Biochemist: The target is an HTH cro/C1-type domain-containing protein: MSQQHRKWNELVKERIEKRGWSQTDLAIVVGVSPSTITQLFKDGKGSDDLKLRINKKLRINEPWEKFED

The starting antibody Fv, numbered sequentially along each of its heavy (HC) and light (LC) chains, is: VH: QVQLVQSGAEVKKPGASVKVSCKGSGYTFTNRAIHWVRQAPGQRLEWIGEIKPKDGSTRYNQKFKGRVTLTVDISASTAYMELSSLRSEDTAVYYCARATSLIPLLEIWGQGTLVTVSS VL: DVVMTQSPLSLPVTPGEPASISCRSSQSLPKRYGLPLLNWYLQKPGQSPQLLIYGASVRESGVPDRFSGSGSGTDFTLKISRVEAEDVGVYYCMQSSQYPFTFGQGTKVEIK

The two are predicted to dock like this:
Amino acid sequence: MSQQHRKWNELVKERIEKRGWSQTDLAIVVGVSPSTITQLFKDGKGSDDLKLRINKKLRINEPWEKFED
Amino acid sequence: QVQLVQSGAEVKKPGASVKVSCKGSGYTFTNRAIHWVRQAPGQRLEWIGEIKPKDGSTRYNQKFKGRVTLTVDISASTAYMELSSLRSEDTAVYYCARATSLIPLLEIWGQGTLVTVSS
Amino acid sequence: DVVMTQSPLSLPVTPGEPASISCRSSQSLPKRYGLPLLNWYLQKPGQSPQLLIYGASVRESGVPDRFSGSGSGTDFTLKISRVEAEDVGVYYCMQSSQYPFTFGQGTKVEIK
């Protein structure tokens, strides 16, 4: 998993904690299984559509280029 | 890592009270409700109530009406369940569990606290 | 209170064979976020309960895909496609639609 993806993961985890959400709550709100969220965080596996939906729900506006090495 | 660690086993006489603690770590304690569930030997799980640490609001199973009090100490990240007027039927393992927010799912459970009520 | 009724209460299973557990509620369970408010827990011997399935059919993270759930309204089913030794314990359904939250009687799954 790239350092870019790790930085994005940490931002996502920070934003769900701020909302009082578990990873399961995130899965519920974006309409995917909890294992899909786990695989996204562990392996960087996930569609661009999923990442965009997560960004929208969490109000992550940083362009993907900002997470690049 | 999210954990709920409960206080140790208790032996009580009928008519006494017991107060079980549940310390949360690895998360922002005020963000999630704490639920309490018990299980008497060989019996089903039984929901006791919930407390929301942010404002201290509670909801109780009416079966325990007047005998159970749920509280929190936010500064210690600890929830408490106090059960009074104990009877032998209250002998059970008492669990705390942390709920998810959007649907109340009891995802993280404490290790359980055995409360034995005997004369 | 919403009464949750499980069957069977005891389920001895040969390893590698399927298992099926029924849960019926005394009232129709509403949905939230498109998910019925019906959950399944496993309590392994000597352990705290663990959440397996929520929303009748959604597996919690880390739950093997041999576990599946289905149902809506008042009738719900948990299936284990091939029972393994680690699956022994008591399975509970639980409704979280109305206070007090209520559990089924439990189904004890054991290897025969």

Structural biologist: Nothing here comes from an assay; the structures and the effects on binding are all computed predictions.

Biochemist: The first step is HC Glu107Leu, in CDR-H3. The glutamate hydrogen-bonds to target Thr24 and rests against it. Would you keep the variant or drop it?

Structural biologist: Either way; predicted binding hardly shifts, so the start remains the parent, the design we build on. Leucine only grazes target Thr24, which suggests the hydrogen bond is dispensable.

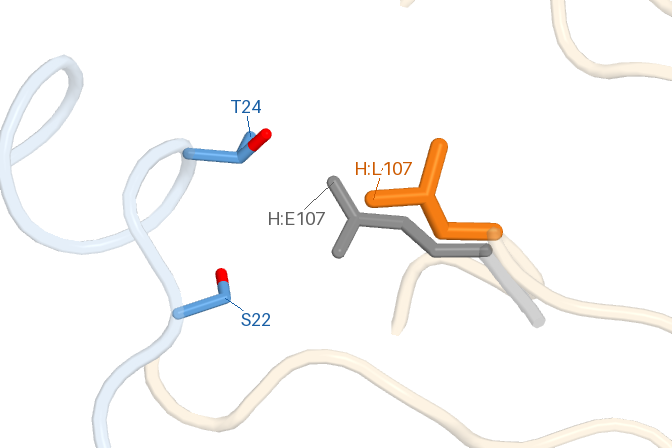
HC Glu107Leu, with the old side chain gray, the new one orange, and target Ser22 and Thr24 blue. The close-ups each come from a single predicted structure, whose polar contacts are dashed; the discussion ignores those that don't recur across predictions.

Biochemist: In CDR-H1, HC Arg32 hydrogen-bonds to the backbone of target Gly20 and Trp21 and lies against Gly20 and Ser22. Does HC Arg32His lose or gain affinity?

Structural biologist: It gains predicted affinity and becomes the parent. Histidine keeps only the contact with target Ser22, and LC Glu60 loses a hydrogen bond to target Thr24. Those losses don't explain a gain, though a compact ring may be easier to seat beside this target loop.

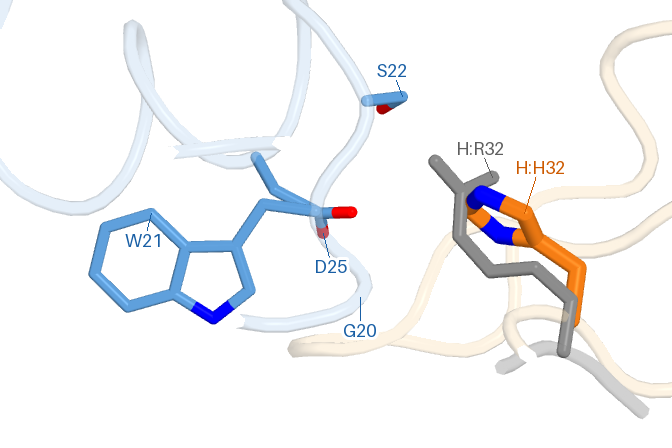
HC Arg32His with target Gly20, Trp21, Ser22 and Asp25.

Biochemist: HC Leu102, in CDR-H3, nestles against target Trp21, Asp25 and Val29, and its backbone hydrogen-bonds to that aspartate. If I introduce HC Leu102Gln, does binding go down?

Structural biologist: No, it is predicted to hold steady, and the parent stays. Glutamine preserves those contacts, while HC Ser101 adds a hydrogen bond to target Asp25. A polar side chain of similar size apparently serves as well.

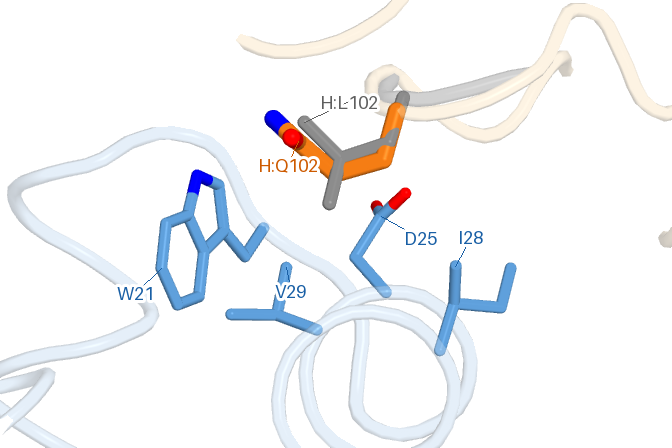
HC Leu102Gln with target Trp21, Asp25, Ile28 and Val29.

Biochemist: Back to HC Glu107, bonded to target Thr24. Does HC Glu107Arg push affinity up or down?

Structural biologist: Far down, in the prediction. Arginine forms a salt bridge with target Asp25 and bonds to the backbone of target Gly20, but the pose shifts, and HC Thr28 and Asn31 lose their hydrogen bonds to target Glu17. The long cation may reach its new partners at the expense of the overall fit.

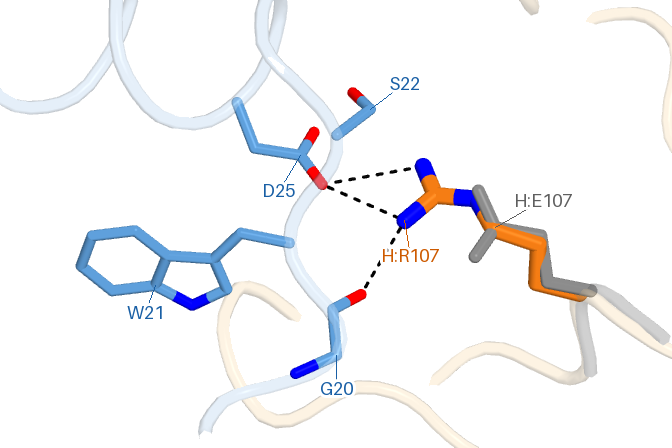
HC Glu107Arg, the old binder laid onto the new pose, with target Gly20, Trp21, Ser22 and Asp25.

Biochemist: HC Leu102Tyr replaces the leucine lying against target Trp21, Asp25 and Val29. Keep it or drop it?

Structural biologist: Drop it; predicted binding suffers badly, and no reliable pose emerges. Since leucine and glutamine both fit, the aromatic ring is probably too bulky.

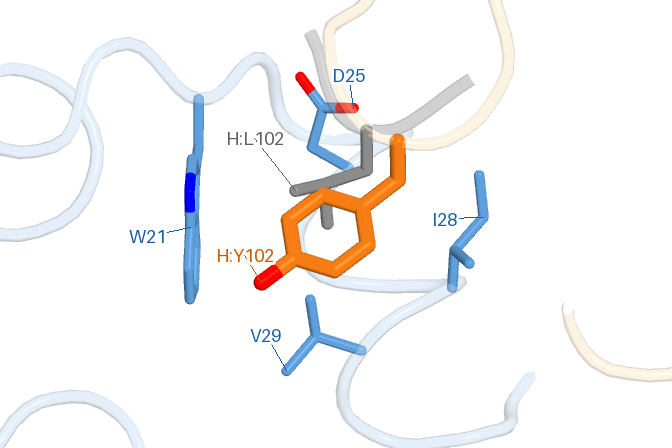
HC Leu102Tyr with target Trp21, Asp25, Ile28 and Val29.

Biochemist: Next, HC Leu105Val comes with LC Tyr54Ala. The CDR-H3 leucine just brushes target Thr24, while the framework tyrosine covers target Thr24, Ile28 and Pro34. Is affinity lost or gained?

Structural biologist: A great deal is predicted to be lost, and the binder can't be placed with confidence. Removing the tyrosine's broad surface is a plausible cause, but neither replacement is seen alone.

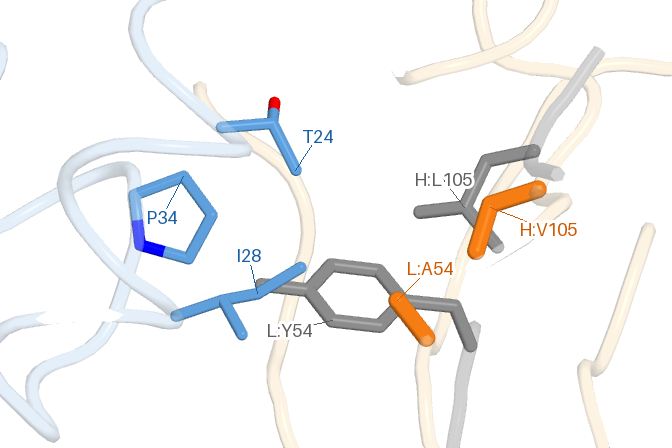
LC Tyr54Ala and HC Leu105Val with target Thr24, Ile28 and Pro34.

Biochemist: LC Val58, in CDR-L2, makes only glancing contact with target Pro34. With LC Val58Leu, does binding go down?

Structural biologist: Yes, modelled binding drops sharply. There is no trustworthy pose to explain it, though the space beside that proline may suit only a short side chain.

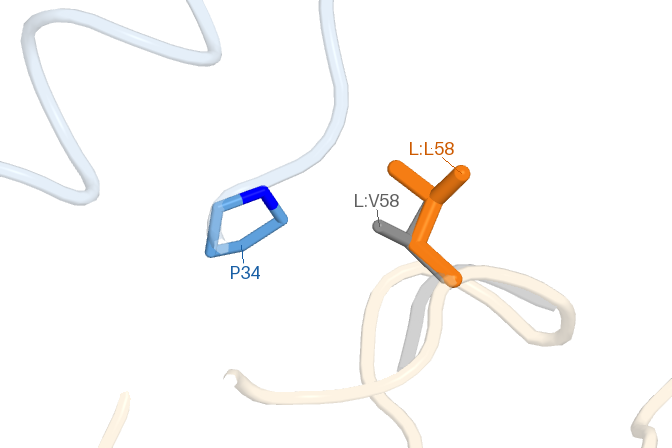
LC Val58Leu with target Pro34.

Biochemist: HC Leu105Met changes the leucine that scarcely reaches target Thr24. Does affinity go up or down?

Structural biologist: Down, by prediction. Methionine sits more fully against target Thr24, but HC Thr100 loses its contact there, and CDR-H1 rearranges around target Glu17, Gly20 and Ser22. The longer side chain may be displacing a neighbour to make its own contact.

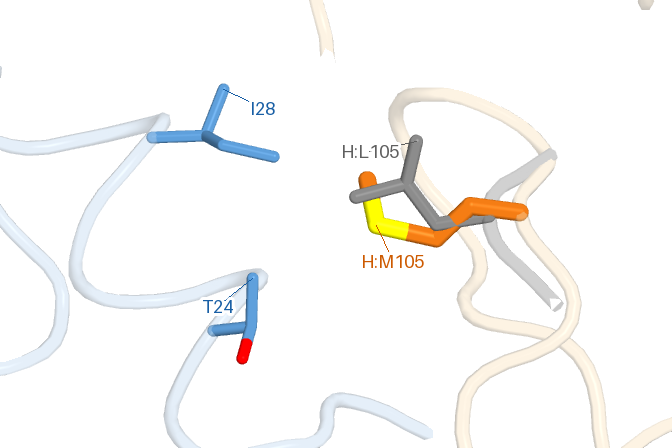
HC Leu105Met with target Thr24 and Ile28.

Biochemist: HC Tyr27, in CDR-H1, has no lasting contact with the target. Would you keep HC Tyr27Thr?

Structural biologist: Either way; expected binding is about the same, so the parent stands. Threonine skims target Glu17, and LC Glu60 regains its bond to target Thr24. The ring seems to contribute little here.

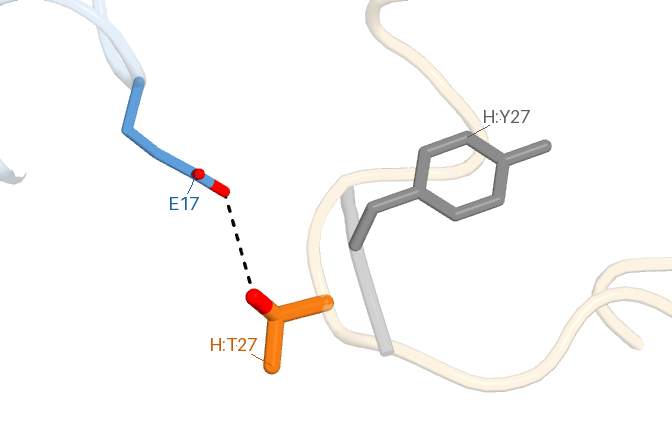
HC Tyr27Thr with target Glu17.

Biochemist: HC Thr100, in CDR-H3, leans on target Thr24. Does HC Thr100Pro lose or gain affinity?

Structural biologist: It loses predicted affinity. Proline keeps that contact, and HC Asn31 and Lys54 find new ones. However, HC Thr28 and Asn31 give up their hydrogen bonds to target Glu17, as does HC Glu107 to target Thr24. Proline's constrained backbone may alter how both loops meet the target.

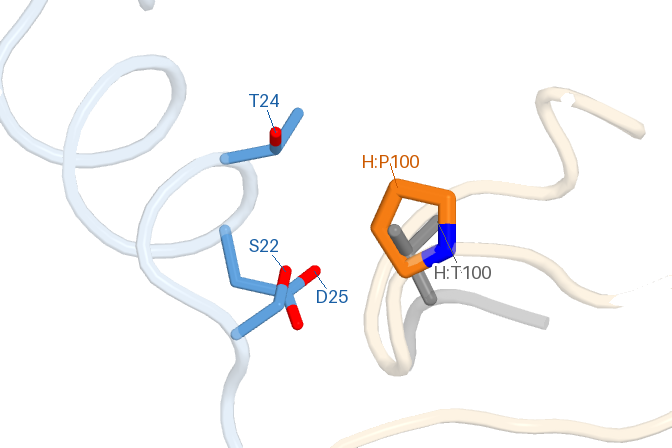
HC Thr100Pro with target Ser22, Thr24 and Asp25.

Biochemist: Now take HC Tyr27Asp with HC Asn31Asp. The tyrosine has no stable target partner; the asparagine bonds to the backbone of target Glu17 and touches target Gly20. Does binding go down?

Structural biologist: Yes, it is predicted to drop. Both aspartates sit near the negative charge of target Glu17, which loses its hydrogen bond to HC Thr28. Repulsion is the likely reason, though I can't divide the blame between the two.

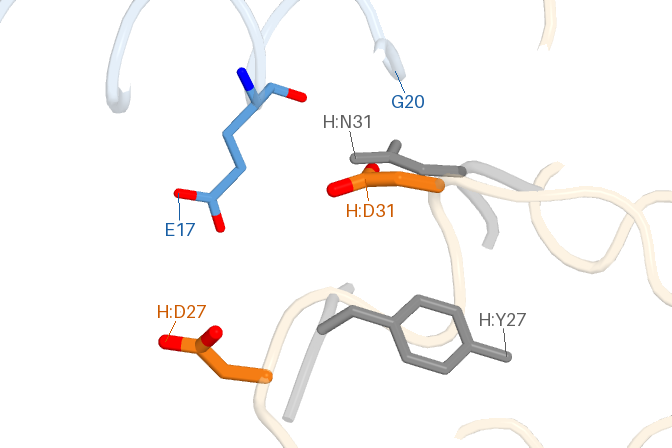
HC Asn31Asp and HC Tyr27Asp with target Glu17 and Gly20.

Biochemist: HC Thr28 hydrogen-bonds to target Glu17, and LC Tyr33, in CDR-L1, rests on target Ile28. Do HC Thr28Tyr and LC Tyr33Ile together push affinity up or down?

Structural biologist: Steeply down, as computed, with no dependable pose. A bulky ring could spoil the hydrogen bond, or isoleucine could cover target Ile28 poorly; the pair doesn't tell us which.

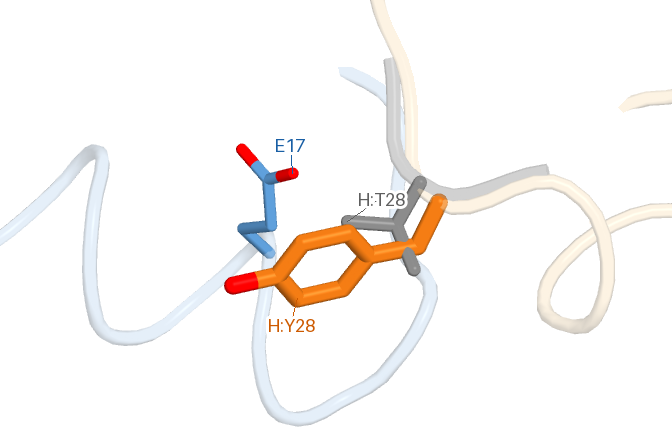
HC Thr28Tyr with target Glu17.

Biochemist: HC Arg98, at the base of CDR-H3, lightly brushes target Ser22. Keep or drop HC Arg98Asn?

Structural biologist: Either way; predicted binding barely moves, and the parent still carries only HC Arg32His. Asparagine makes no persistent target contact, while HC His32 picks up target Trp21. The arginine looks peripheral.

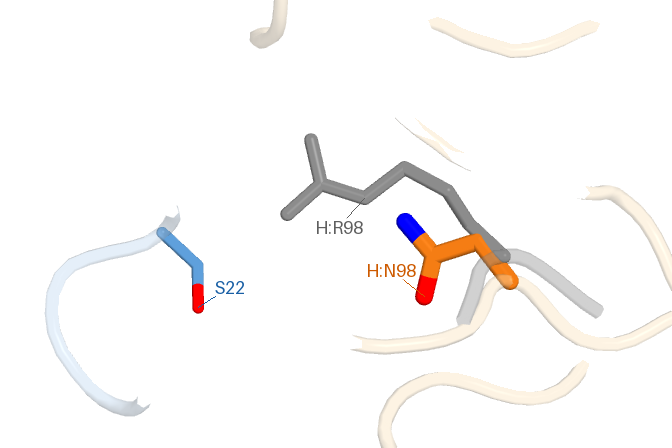
HC Arg98Asn with target Ser22.

Biochemist: Next come HC Ser101Lys and LC Glu60His. The CDR-H3 serine bonds to the backbone of target Gly20 and, through its own backbone, to target Asp25. The CDR-L2 glutamate grazes target Thr24 and Pro34. Does the variant lose or gain affinity?

Structural biologist: It gains, by prediction, and becomes the parent. Lysine gives up the bond to target Gly20, keeps the backbone bond, and lies against target Trp21. Histidine makes the same faint contacts as glutamate. Either the new packing or less negative charge near target Asp25 might help, but this step can't separate the replacements.

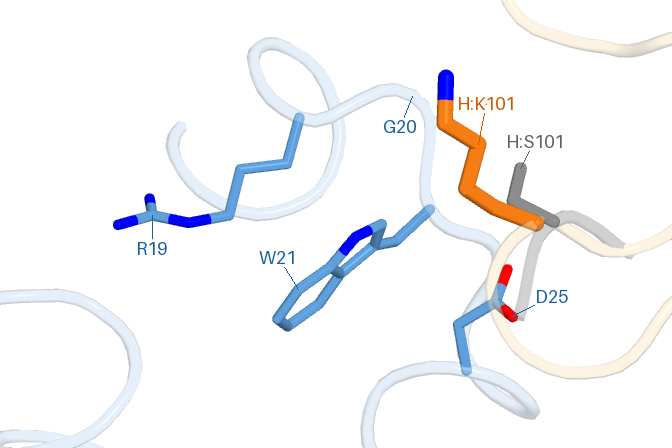
HC Ser101Lys with target Arg19, Gly20, Trp21 and Asp25.

Biochemist: So if I introduce HC Lys101Ser, taking the lysine off target Trp21 while leaving LC His60, does binding go down?

Structural biologist: No, modelled binding holds steady, and the parent keeps its lysine. Serine recovers the bond to target Gly20 and retains the backbone bond to target Asp25. That points to LC Glu60His as the likelier source of the previous gain, although its contacts don't show why.

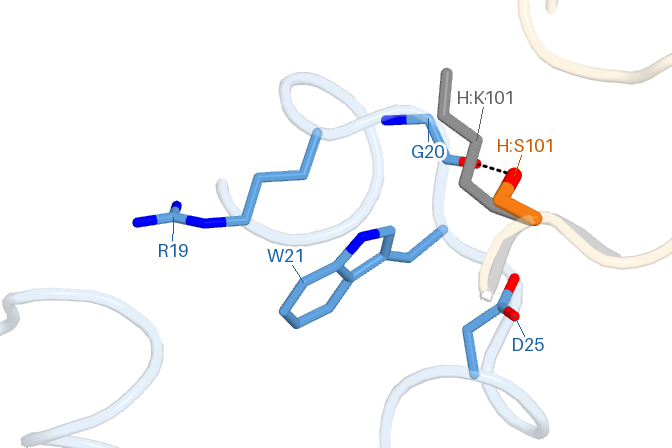
HC Lys101Ser with target Arg19, Gly20, Trp21 and Asp25.

Biochemist: HC Thr30, in CDR-H1, makes no consistent contact with the target. Does HC Thr30Ala move affinity up or down?

Structural biologist: Up, in the prediction, making this the new parent. Alanine stays clear of the target too, but HC Thr28 and His32 gain hydrogen bonds to target Glu17. HC Asn31 loses one there, and some packing against target Gly20 and Ser22 goes. The effect is probably indirect, with the loop settling differently around that glutamate.

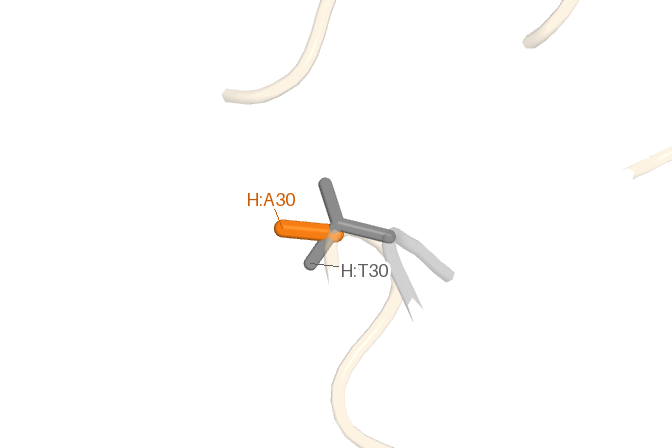
HC Thr30Ala, with no target residue close enough to be drawn.

Biochemist: In this parent, HC Glu107 hydrogen-bonds to target Ser22 and Thr24. Would you keep or drop HC Glu107Arg here?

Structural biologist: Drop it; predicted binding suffers greatly, and the pose is too uncertain to read. Arginine fares badly in two backgrounds whereas leucine is tolerated in the starting one, so its length or positive charge is the likely trouble.

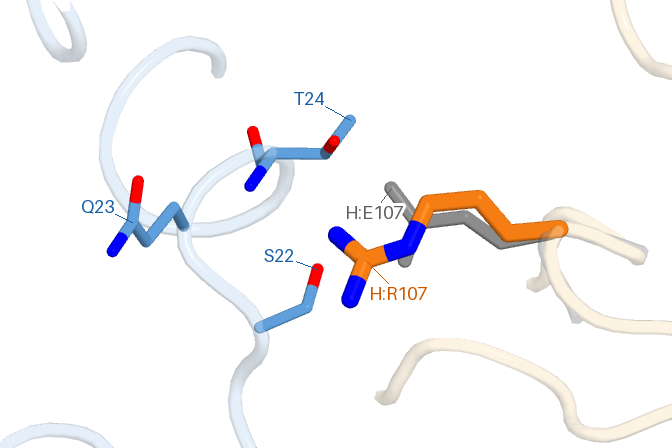
HC Glu107Arg laid onto the earlier design's pose, with target Ser22, Gln23 and Thr24.

Biochemist: Which design is best overall?

Structural biologist: The one carrying HC Thr30Ala, HC Arg32His, HC Ser101Lys and LC Glu60His. It is predicted to bind far better than the start, with moderate confidence in the modelled interface. Its sequence is: VH: QVQLVQSGAEVKKPGASVKVSCKGSGYTFANHAIHWVRQAPGQRLEWIGEIKPKDGSTRYNQKFKGRVTLTVDISASTAYMELSSLRSEDTAVYYCARATKLIPLLEIWGQGTLVTVSS VL: DVVMTQSPLSLPVTPGEPASISCRSSQSLPKRYGLPLLNWYLQKPGQSPQLLIYGASVRHSGVPDRFSGSGSGTDFTLKISRVEAEDVGVYYCMQSSQYPFTFGQGTKVEIK

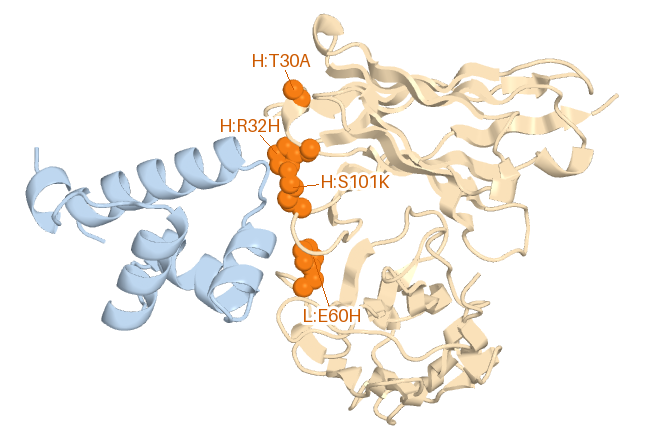
The whole final complex, target pale blue and binder pale orange, with side chains that differ from the start as orange spheres.

Biochemist: What does this target want from a binder?

Structural biologist: The predictions favor small or compact hydrogen-bonding residues around target Glu17, supplied by HC Thr28, Asn31 and His32, with alanine at HC position 30. CDR-H3 holds target Asp25 through the backbone of HC positions 101 and 102, which may be why the first accepts serine or lysine and the second leucine or glutamine.

They also favor hydrophobic and aromatic cover for target Ile28, from HC Leu102 and Ile103 and LC Tyr33, Leu35 and Tyr54, with LC Tyr54 and the short LC Val58 against target Pro34. HC Thr100 and Glu107 meet target Thr24, though leucine can stand in for the glutamate, and histidine seems preferable to glutamate at LC position 60.

They disfavor arginine at HC position 107, proline at 100, tyrosine at 102, methionine at 105, leucine at LC position 58, and a pair of acidic residues beside target Glu17. LC Tyr33 and Tyr54 are probably best kept, though that evidence comes only from paired replacements.